Designing a nanobody against Paenibacillus glyoxalase

The target is glyoxalase from Paenibacillus: MPDLNERTNKLYIKHAVGSRMLLDVSGTQKPFELAECPRGWSFVIEQVDAETVQQLKGCARDLNIFYFVEQPGHPVHKRWFYDKDIPQLHHNAETGCLTIEIDSMMEYNNEKV

The starting nanobody, numbered sequentially along its chain, is: QVQLQESGGGLVQAGGSLRLSCAASERIFSIYALGWYRQAPGKEREFVATIAPNDRTYYADSVKGRFTISRDNAKNTVYLQMNSLKPEDTAVYYCAAFDIDDPGEPKYWGQGTQVTVSS

Predicted structure:
Amino acid sequence: MPDLNERTNKLYIKHAVGSRMLLDVSGTQKPFELAECPRGWSFVIEQVDAETVQQLKGCARDLNIFYFVEQPGHPVHKRWFYDKDIPQLHHNAETGCLTIEIDSMMEYNNEKV
Amino acid sequence: QVQLQESGGGLVQAGGSLRLSCAASERIFSIYALGWYRQAPGKEREFVATIAPNDRTYYADSVKGRFTISRDNAKNTVYLQMNSLKPEDTAVYYCAAFDIDDPGEPKYWGQGTQVTVSS
């Protein structure tokens, strides 16, 4: 079957020191939503447990969020989201939804030339 | 074309200070984290300090409080101010650039500058 080019969305929340993985939200389905908001950008991520949220809040000052879109035949579209101060994290424990608001984004291409 | 160029190394007595400079190309300076690594004779290369494009800084425990990394966006240059130098700081110091999303092996290295701290 010649259906070409399912887009793959990869969302990584990493610690800025050593780029340690804190949360990996990746796959062919997108279990998160990204939108603009007054503060800048809002990620809503489903099914995040309270222990993970506590870990993220504990190092909120050092969070880097990387959003990659992969599509065969195209360069990877890379965006780095970060906060100039501290991102705002809100967790709904009943639904498991984690909302992260941050104020900065940089699109980049780090392919070696 | 040289992507990263170090300068400022030399010989200094213990307790003294040096400032290292690393000039980067505009592209590297704007999208990579820049940092300093060092290698003493007979030892493995080790991390010293890094500064990301968003100005956040990180230090190895062995240099925290004595070394300061900074950047000058107008000159595309990163500095390492080294104070209270000890003989143990003797090494070749390398400027390096690495991906902010995957800091495994740095993608670019400078040629290195020798720092020698005499007792």
């Amino acid at each position: 079957m010649p259906d070409l080019n399912e887009r793959t969305n990869k969302l990584y929340i990493k610690h800025a020191v050593g780029s340690r993985m804190l949360l990996d939200v990746s796959g062919t389905q997108k279990p998160f939503e990204l939108a603009e908001c007054p503060r800048g950008w809002s990620f809503v991520i489903e099914q995040v447990d309270a222990e993970t949220v506590q870990q993220l809040k504990g190092c909120a000052r050092d969070l880097n969020i990387f959003y990659f879109v992969e599509q065969p035949g195209h360069p990877v579209h890379k965006r780095w989201f970060y906060d100039k101060d501290i991102p705002q994290l809100h967790h709904n424990a009943e639904t498991g939804c984690l909302t992260i608001e941050i104020d900065s984004m940089m699109e980049y291409n780090n392919e070696k030339v | 074309q040289v992507q990263l160029q170090e300068s400022g190394g030399g010989l200094v007595q213990a307790g003294g200070s040096l400032r290292l400079s690393c000039a980067a190309s505009e592209r590297i300076f704007s999208i990579y984290a820049l940092g300093w690594y060092r290698q003493a004779p007979g030892k493995e290369r080790e991390f010293v300090a890094t500064i990301a494009p968003n100005d956040r800084t990180y230090y190895a425990d062995s240099v925290k409080g004595r070394f300061t990394i900074s950047r000058d966006n107008a000159k595309n240059t990163v500095y390492l101010q080294m104070n209270s130098l000890k003989p143990e700081d003797t090494a070749v110091y390398y400027c390096a650039a690495f991906d902010i999303d995957d800091p495994g092996e740095p993608k670019y290295w400078g040629q290195g500058t020798q720092v020698t701290v005499s007792s």

All structures and outcomes here are computed predictions, not measurements.

1. What happens when the starting binder receives P53Q and Y58F, both in its CDR2 loop? The mutant is predicted to bind about as well. P53 rests against the target's W80, whereas Q53 only grazes target M106. Position 58, without its hydroxyl, keeps target A16 and trades V17 for W80. The binder shifts, and its F47 and A52 pick up target V17 and W80 while some hydrogen bonds to the target's backbone disappear. Gains and losses seem to cancel, and the starting design remains the baseline.

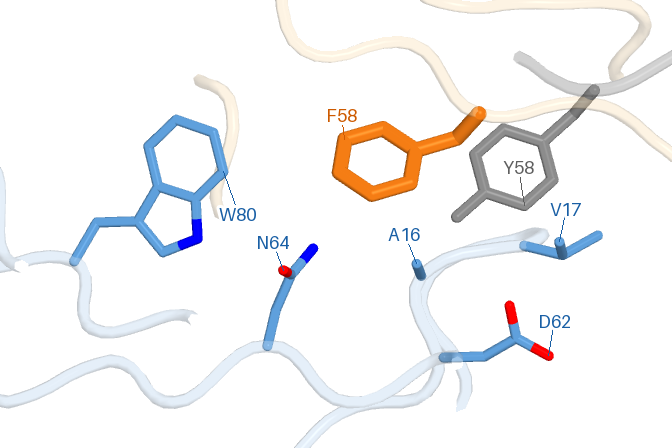
Y58F is shown near target A16, V17 and W80, with the old side chain gray, the new one orange and target residues blue. Each close-up shows one of several predicted models, with close polar atoms joined by dashes; the discussion ignores those that don't recur across predictions.

2. What about Y58A together with D99E and I100V in CDR3? By the model, this mutant is far less likely to bind. In the baseline, Y58 covers target A16 and V17, D99 hydrogen-bonds to target N110, and I100 sits against the target's aromatic F66, W80 and Y108. The mutant cannot be placed reliably, so its contacts are unknown. Shrinking two side chains plausibly removes useful nonpolar surface, but the blame cannot be assigned to one change.

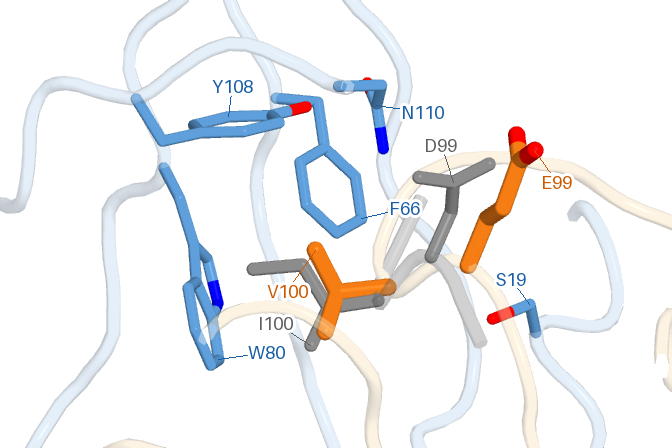
I100V and D99E are shown with target F66, W80, Y108 and N110.

3. Suppose R27Y in CDR1 comes with I100L and D101E in CDR3: what follows? The mutant is predicted to bind better and becomes the baseline. Y27 keeps the arginine's hydrogen bond to the backbone of target N109, though not that to E111. L100 meets the same aromatic rings as isoleucine did. E101, like the aspartate, forms a salt bridge with target K78, lies against F66, F68 and Y108, and hydrogen-bonds to Y108 and N110. Such similar contacts do not explain the gain, although a differently branched side chain and a longer acid may fit more comfortably together.

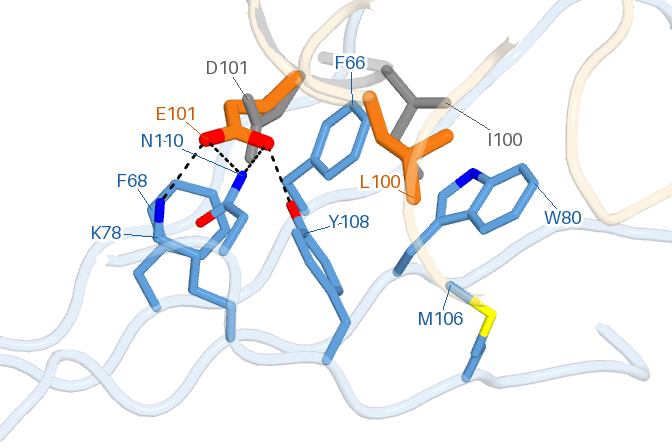
D101E and I100L appear among target F66, F68, K78, W80, Y108 and N110.

4. How does the binder respond to Y108D, at the end of its own CDR3? It is predicted to bind far worse. This tyrosine only brushes target K112, and the aspartate finds no lasting partner, so direct contacts explain little. However, the binder shifts, and its Y27 and Y32 lose their hydrogen bonds to the backbone of target N109 and N110. The tyrosine may support the binder's loops in a way that a small charged residue cannot.

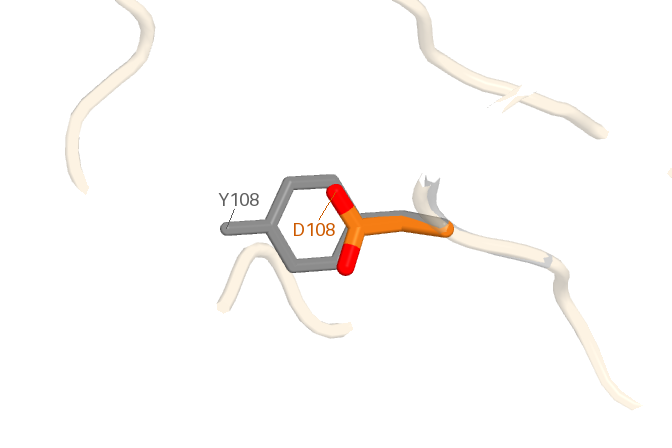
The binder's Y108D is shown with the old binder laid onto the new pose, and no target residue is near enough to draw.

5. What do D99L and L100M do in CDR3? They make the binder less likely to bind, by the model. L99 touches target N110 but has no polar side-chain group to keep the aspartate's hydrogen bond. M100 retains target F66 and W80 while losing Y108. The binder's I31 and Y32 also let go of N110, so a looser hold around that asparagine is a plausible cause, with either change potentially responsible.

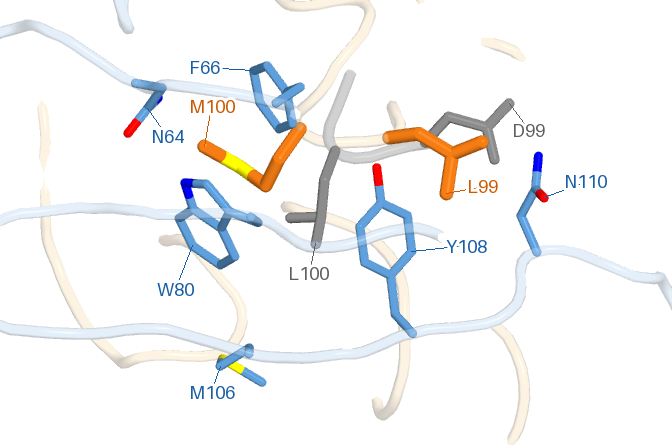
L100M and D99L are drawn beside target F66, W80, Y108 and N110.

6. Back in CDR2, what comes of A52M with Y58R? This mutant is predicted to bind better, and both changes enter the baseline. A52 scarcely reaches target W80, whereas the longer, flexible methionine lies against it. R58 keeps the tyrosine's contact with target V17 and loses that with A16. Fuller coverage of the tryptophan is an appealing explanation, but the arginine arrives at the same time and may contribute too.

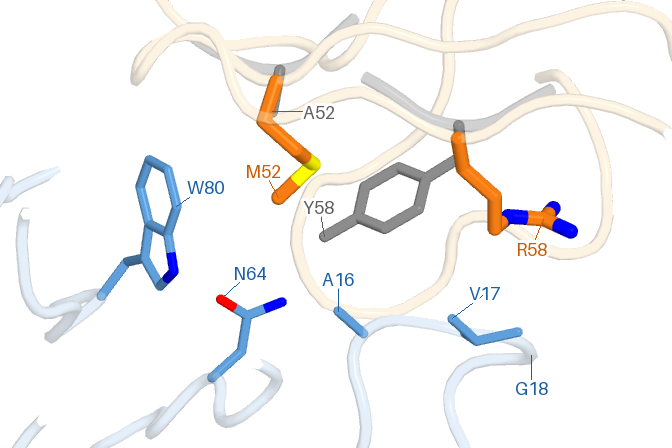
Y58R and A52M are shown with target A16, V17, N64 and W80.

7. What if M52F and P53I in CDR2 are combined with E101Y in CDR3? The result is far less likely to bind, by the model, and no dependable complex emerges. In the baseline, M52 and P53 both touch target W80, and E101 pairs with target K78. Tyrosine cannot supply that negative charge, and its ring may crowd the site. The CDR2 changes could also disturb the fit around W80.

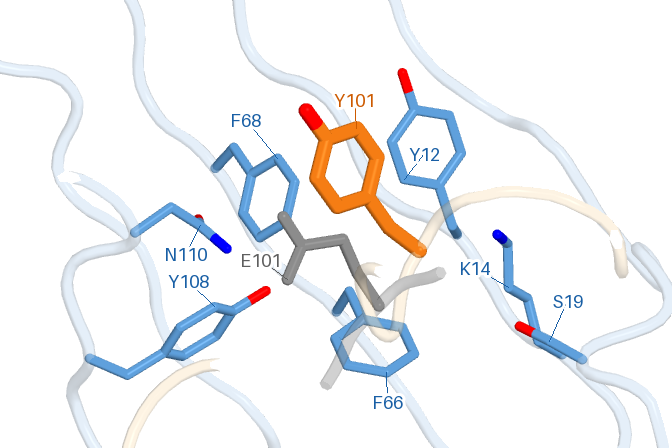
E101Y is shown among target K14, F66, F68, Y108 and N110.

8. How much does E101D alone matter, given that it keeps the charge? The mutant is predicted to bind far worse. D101 still touches target F66 and F68 and hydrogen-bonds to target Y108, but the salt bridge to K78 and the hydrogen bond to N110 are gone. Being one methylene shorter probably limits its reach. Aspartate makes those contacts in the starting design, however, so the length required seems to depend on the surrounding binder residues.

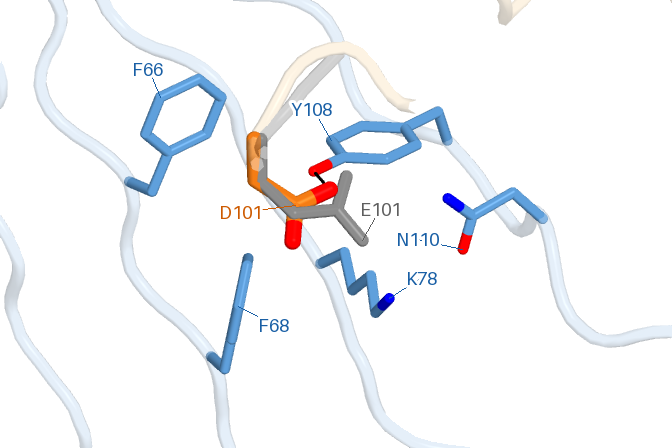
E101D is drawn with target F66, F68, K78, Y108 and N110.

9. And if E101D is accompanied by R56K and R58N in CDR2? This mutant is also predicted to bind far worse, with no trustworthy placement on the target. The baseline's R56 hydrogen-bonds to the backbone of target R61, D83 and D85, a spread that lysine's single amino group may struggle to match. Asparagine at 58 offers less surface for target V17. Since E101D is already costly alone, the effect of the other changes remains uncertain.

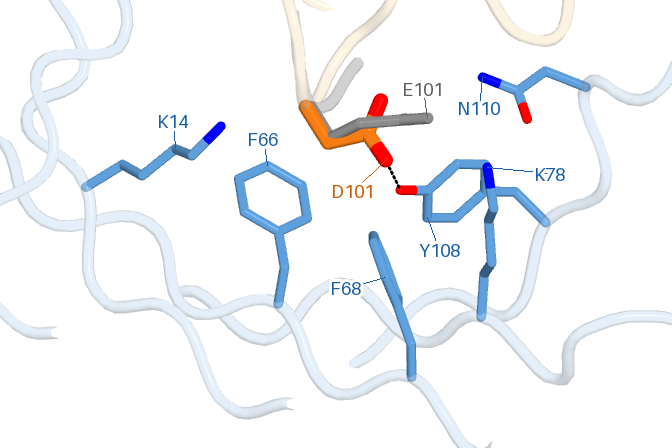
E101D appears beside target K14, F66, F68, K78, Y108 and N110.

10. What happens when Y27R, R58Y and E101D restore a starting residue in each loop? Binding becomes far less likely, by the model. Y27 now leans on target K112, whereas R27 only skims the target's tail from N109 to V113. Y58 regains target A16 alongside V17. D101 again lacks the links to target K78 and N110, which may account for much of the loss, as the single change in mutant 8 suggests.

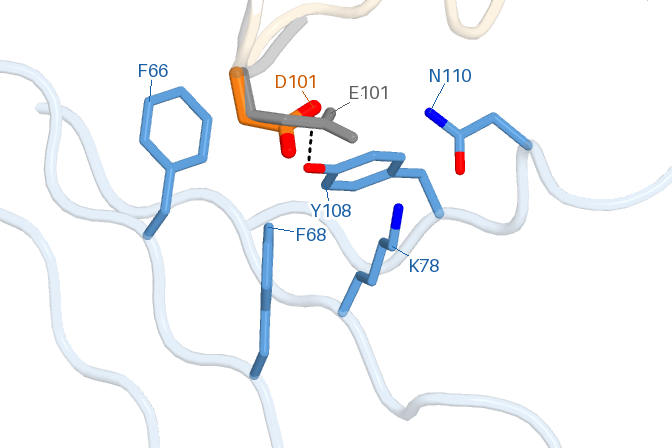
E101D is shown near target K78 and N110 and the rings of F66, F68 and Y108.

11. What does a proline do in CDR1, as I31P? The mutant is predicted to bind about equally well, and the baseline keeps I31. Isoleucine touches target M106, Y108 and N110, while proline touches Y108, N109 and N110. The binder's Y27 also loses its contact with target K112. Position 31 appears to accept either nonpolar shape, perhaps because both can lie along the target's tail.

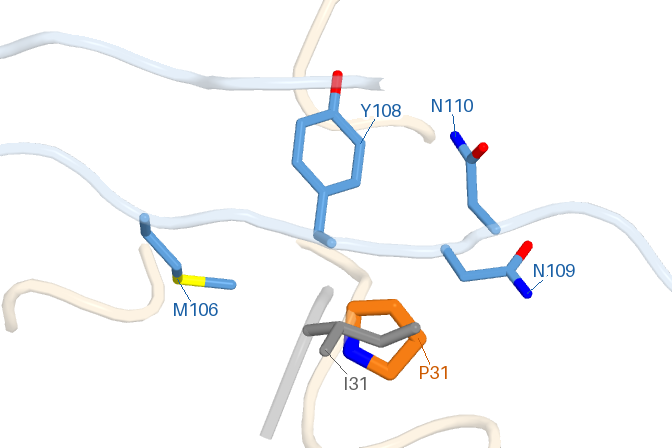
I31P is drawn alongside target M106, Y108, N109 and N110.

12. How does Y32F in CDR1 fare with P53H and R58Y in CDR2? The combination is predicted to bind far worse, and its position on the target is unresolved. Y32 normally rests on target N110 and hydrogen-bonds to its backbone, and phenylalanine lacks the hydroxyl for such a bond. Histidine puts a larger, polar ring where P53 meets target W80 and M106, and tyrosine replaces the arginine beside target V17. Any of these could contribute.

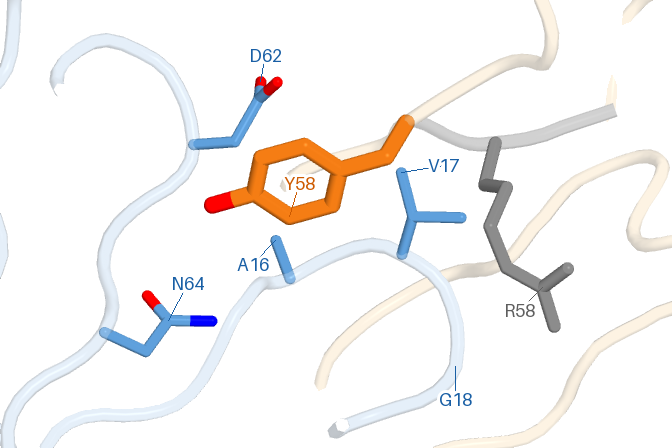
R58Y is shown with target A16, V17, G18, D62 and N64.

13. The binder's N54, in CDR2, is small and polar, so what does N54L do? By the model, it makes binding far less likely. Asparagine touches both target W80 and Y82, but leucine keeps only Y82. New contacts appear, including a salt bridge from binder D102 to target K14, yet I31 loses target M106 and Y108, and Y32 loses its hydrogen bond to target N110. The bulkier residue seems to unsettle the wider interface, even though aromatic neighbours might be expected to welcome leucine.

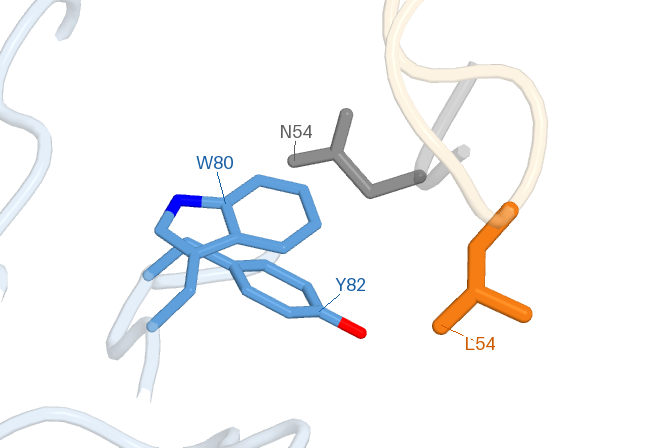
N54L is shown next to target W80 and Y82.

14. What if L100I and E101D return together to their starting identities in CDR3? The mutant is predicted to bind far worse. Both positions keep their target partners, including the salt bridge to K78, so aspartate's reach may depend on which residue precedes it. Their own contacts therefore do not explain the loss. Elsewhere, binder Y32 comes away from target N110, hinting that L100 and E101 let CDR3 and CDR1 engage together in this baseline.

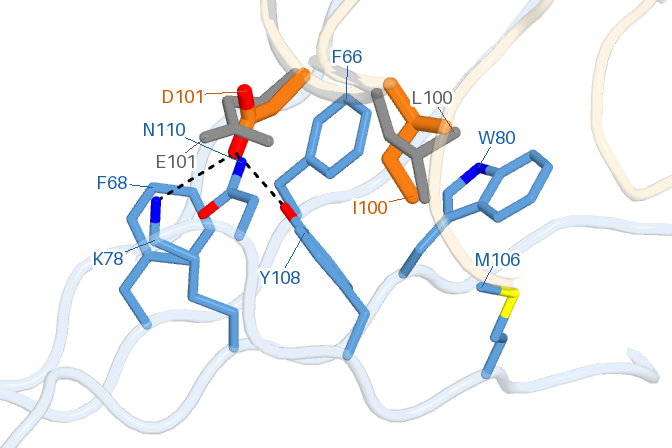
E101D and L100I appear with target F66, F68, K78, W80, Y108 and N110.

15. What results from Y32Q, P53I and L100V, one change in each loop? The mutant is far less likely to bind, by the model, and yields no reliable arrangement to inspect. Q32 removes the ring that lies on target N110, I53 removes proline's backbone constraint beside target W80 and M106, and V100 shortens the side chain facing target F66, W80 and Y108. Poorer packing is a reasonable guess, though the effects cannot be separated.

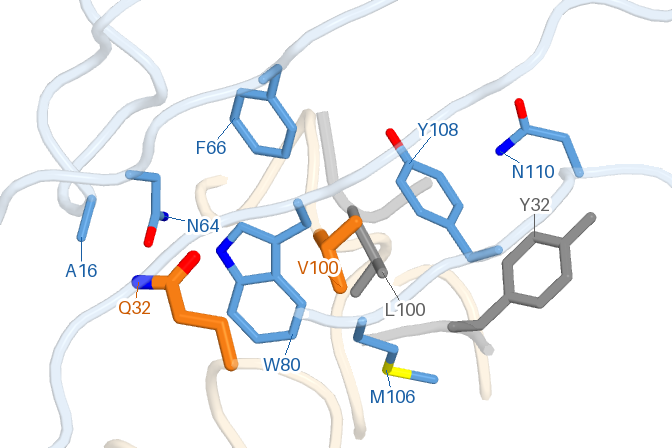
L100V and Y32Q are drawn with target F66, W80, M106, Y108 and N110.

16. What happens when CDR3 exchanges its proline through P103L? The mutant is predicted to bind better and becomes the baseline. P103 simply touches target S19, whereas L103 rests against target A16 and uses its own backbone to hydrogen-bond to S19. Leucine brings a longer nonpolar side chain, a freer backbone and the amide hydrogen that proline lacks, any of which could help. Binder I31 also gains target N109, while R56 gives up its bond to target D85.

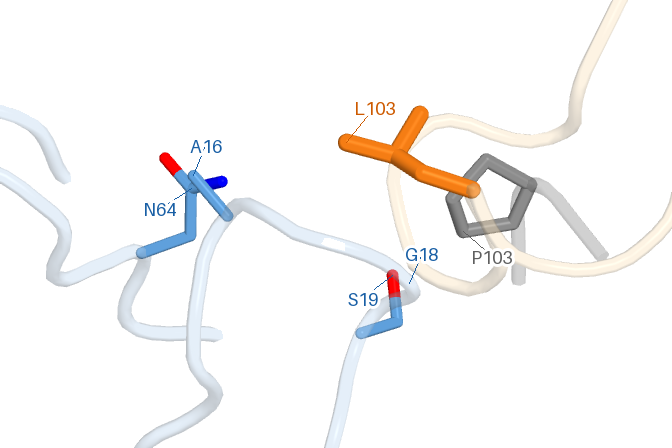
P103L is shown beside target A16, G18, S19 and N64.

17. What follows from R58Y in CDR2 with L103P in CDR3? This mutant is predicted to bind far worse. Y58 touches target A16 and V17, just as R58 now does. P103 loses the contact with A16 and the hydrogen bond to target S19, which it now only grazes. Undoing the previous gain probably explains part of the drop. Its size hints that arginine at 58 also matters, although the contacts there do not show why.

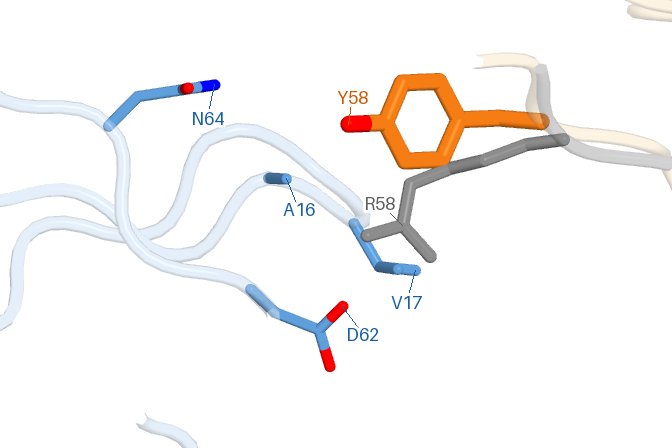
R58Y appears near target A16, V17, D62 and N64.

The best design overall is mutant 16, which carries R27Y, A52M, Y58R, I100L, D101E and P103L. It is predicted to bind far better than the starting nanobody, with a confidently modelled interface, and its sequence is: QVQLQESGGGLVQAGGSLRLSCAASEYIFSIYALGWYRQAPGKEREFVATIMPNDRTRYADSVKGRFTISRDNAKNTVYLQMNSLKPEDTAVYYCAAFDLEDLGEPKYWGQGTQVTVSS

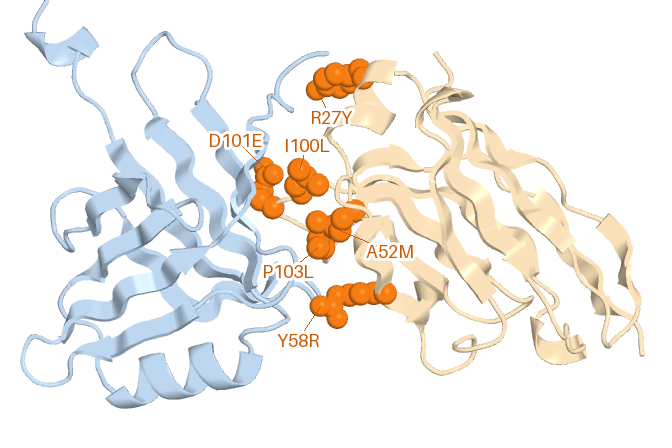
The whole final complex shows the target in pale blue and the binder in pale orange, with side chains that differ from the start as orange spheres.

What, then, does this target want from a binder? In CDR3, the predictions favor leucine at 100 against target F66, W80 and Y108, next to a glutamate at 101 that reaches target K78, Y108 and N110. They also favor leucine at 103, with its side chain on target A16 and its backbone bonded to S19. Single changes support the choices at 101 and 103, whereas leucine at 100 is only ever judged alongside other changes.

In CDR2, the favored design surrounds target W80 with nonpolar M52 and P53 and a compact N54, while R56 bonds to the target's backbone and R58 covers target A16 and V17. The target's tail is held by the binder's Y27, I31, Y32, D99 and K107, largely through hydrogen bonds around N110, with room for proline at 31.

The predictions argue against shortening E101 in this setting, putting leucine at 54, restoring proline at 103 or replacing the binder's Y108 with aspartate. Several mutants predicted to bind worse lose the bond from Y32 to target N110 without any change at 32, so the favored changes are those that improve the local fit while leaving that hold on the tail intact.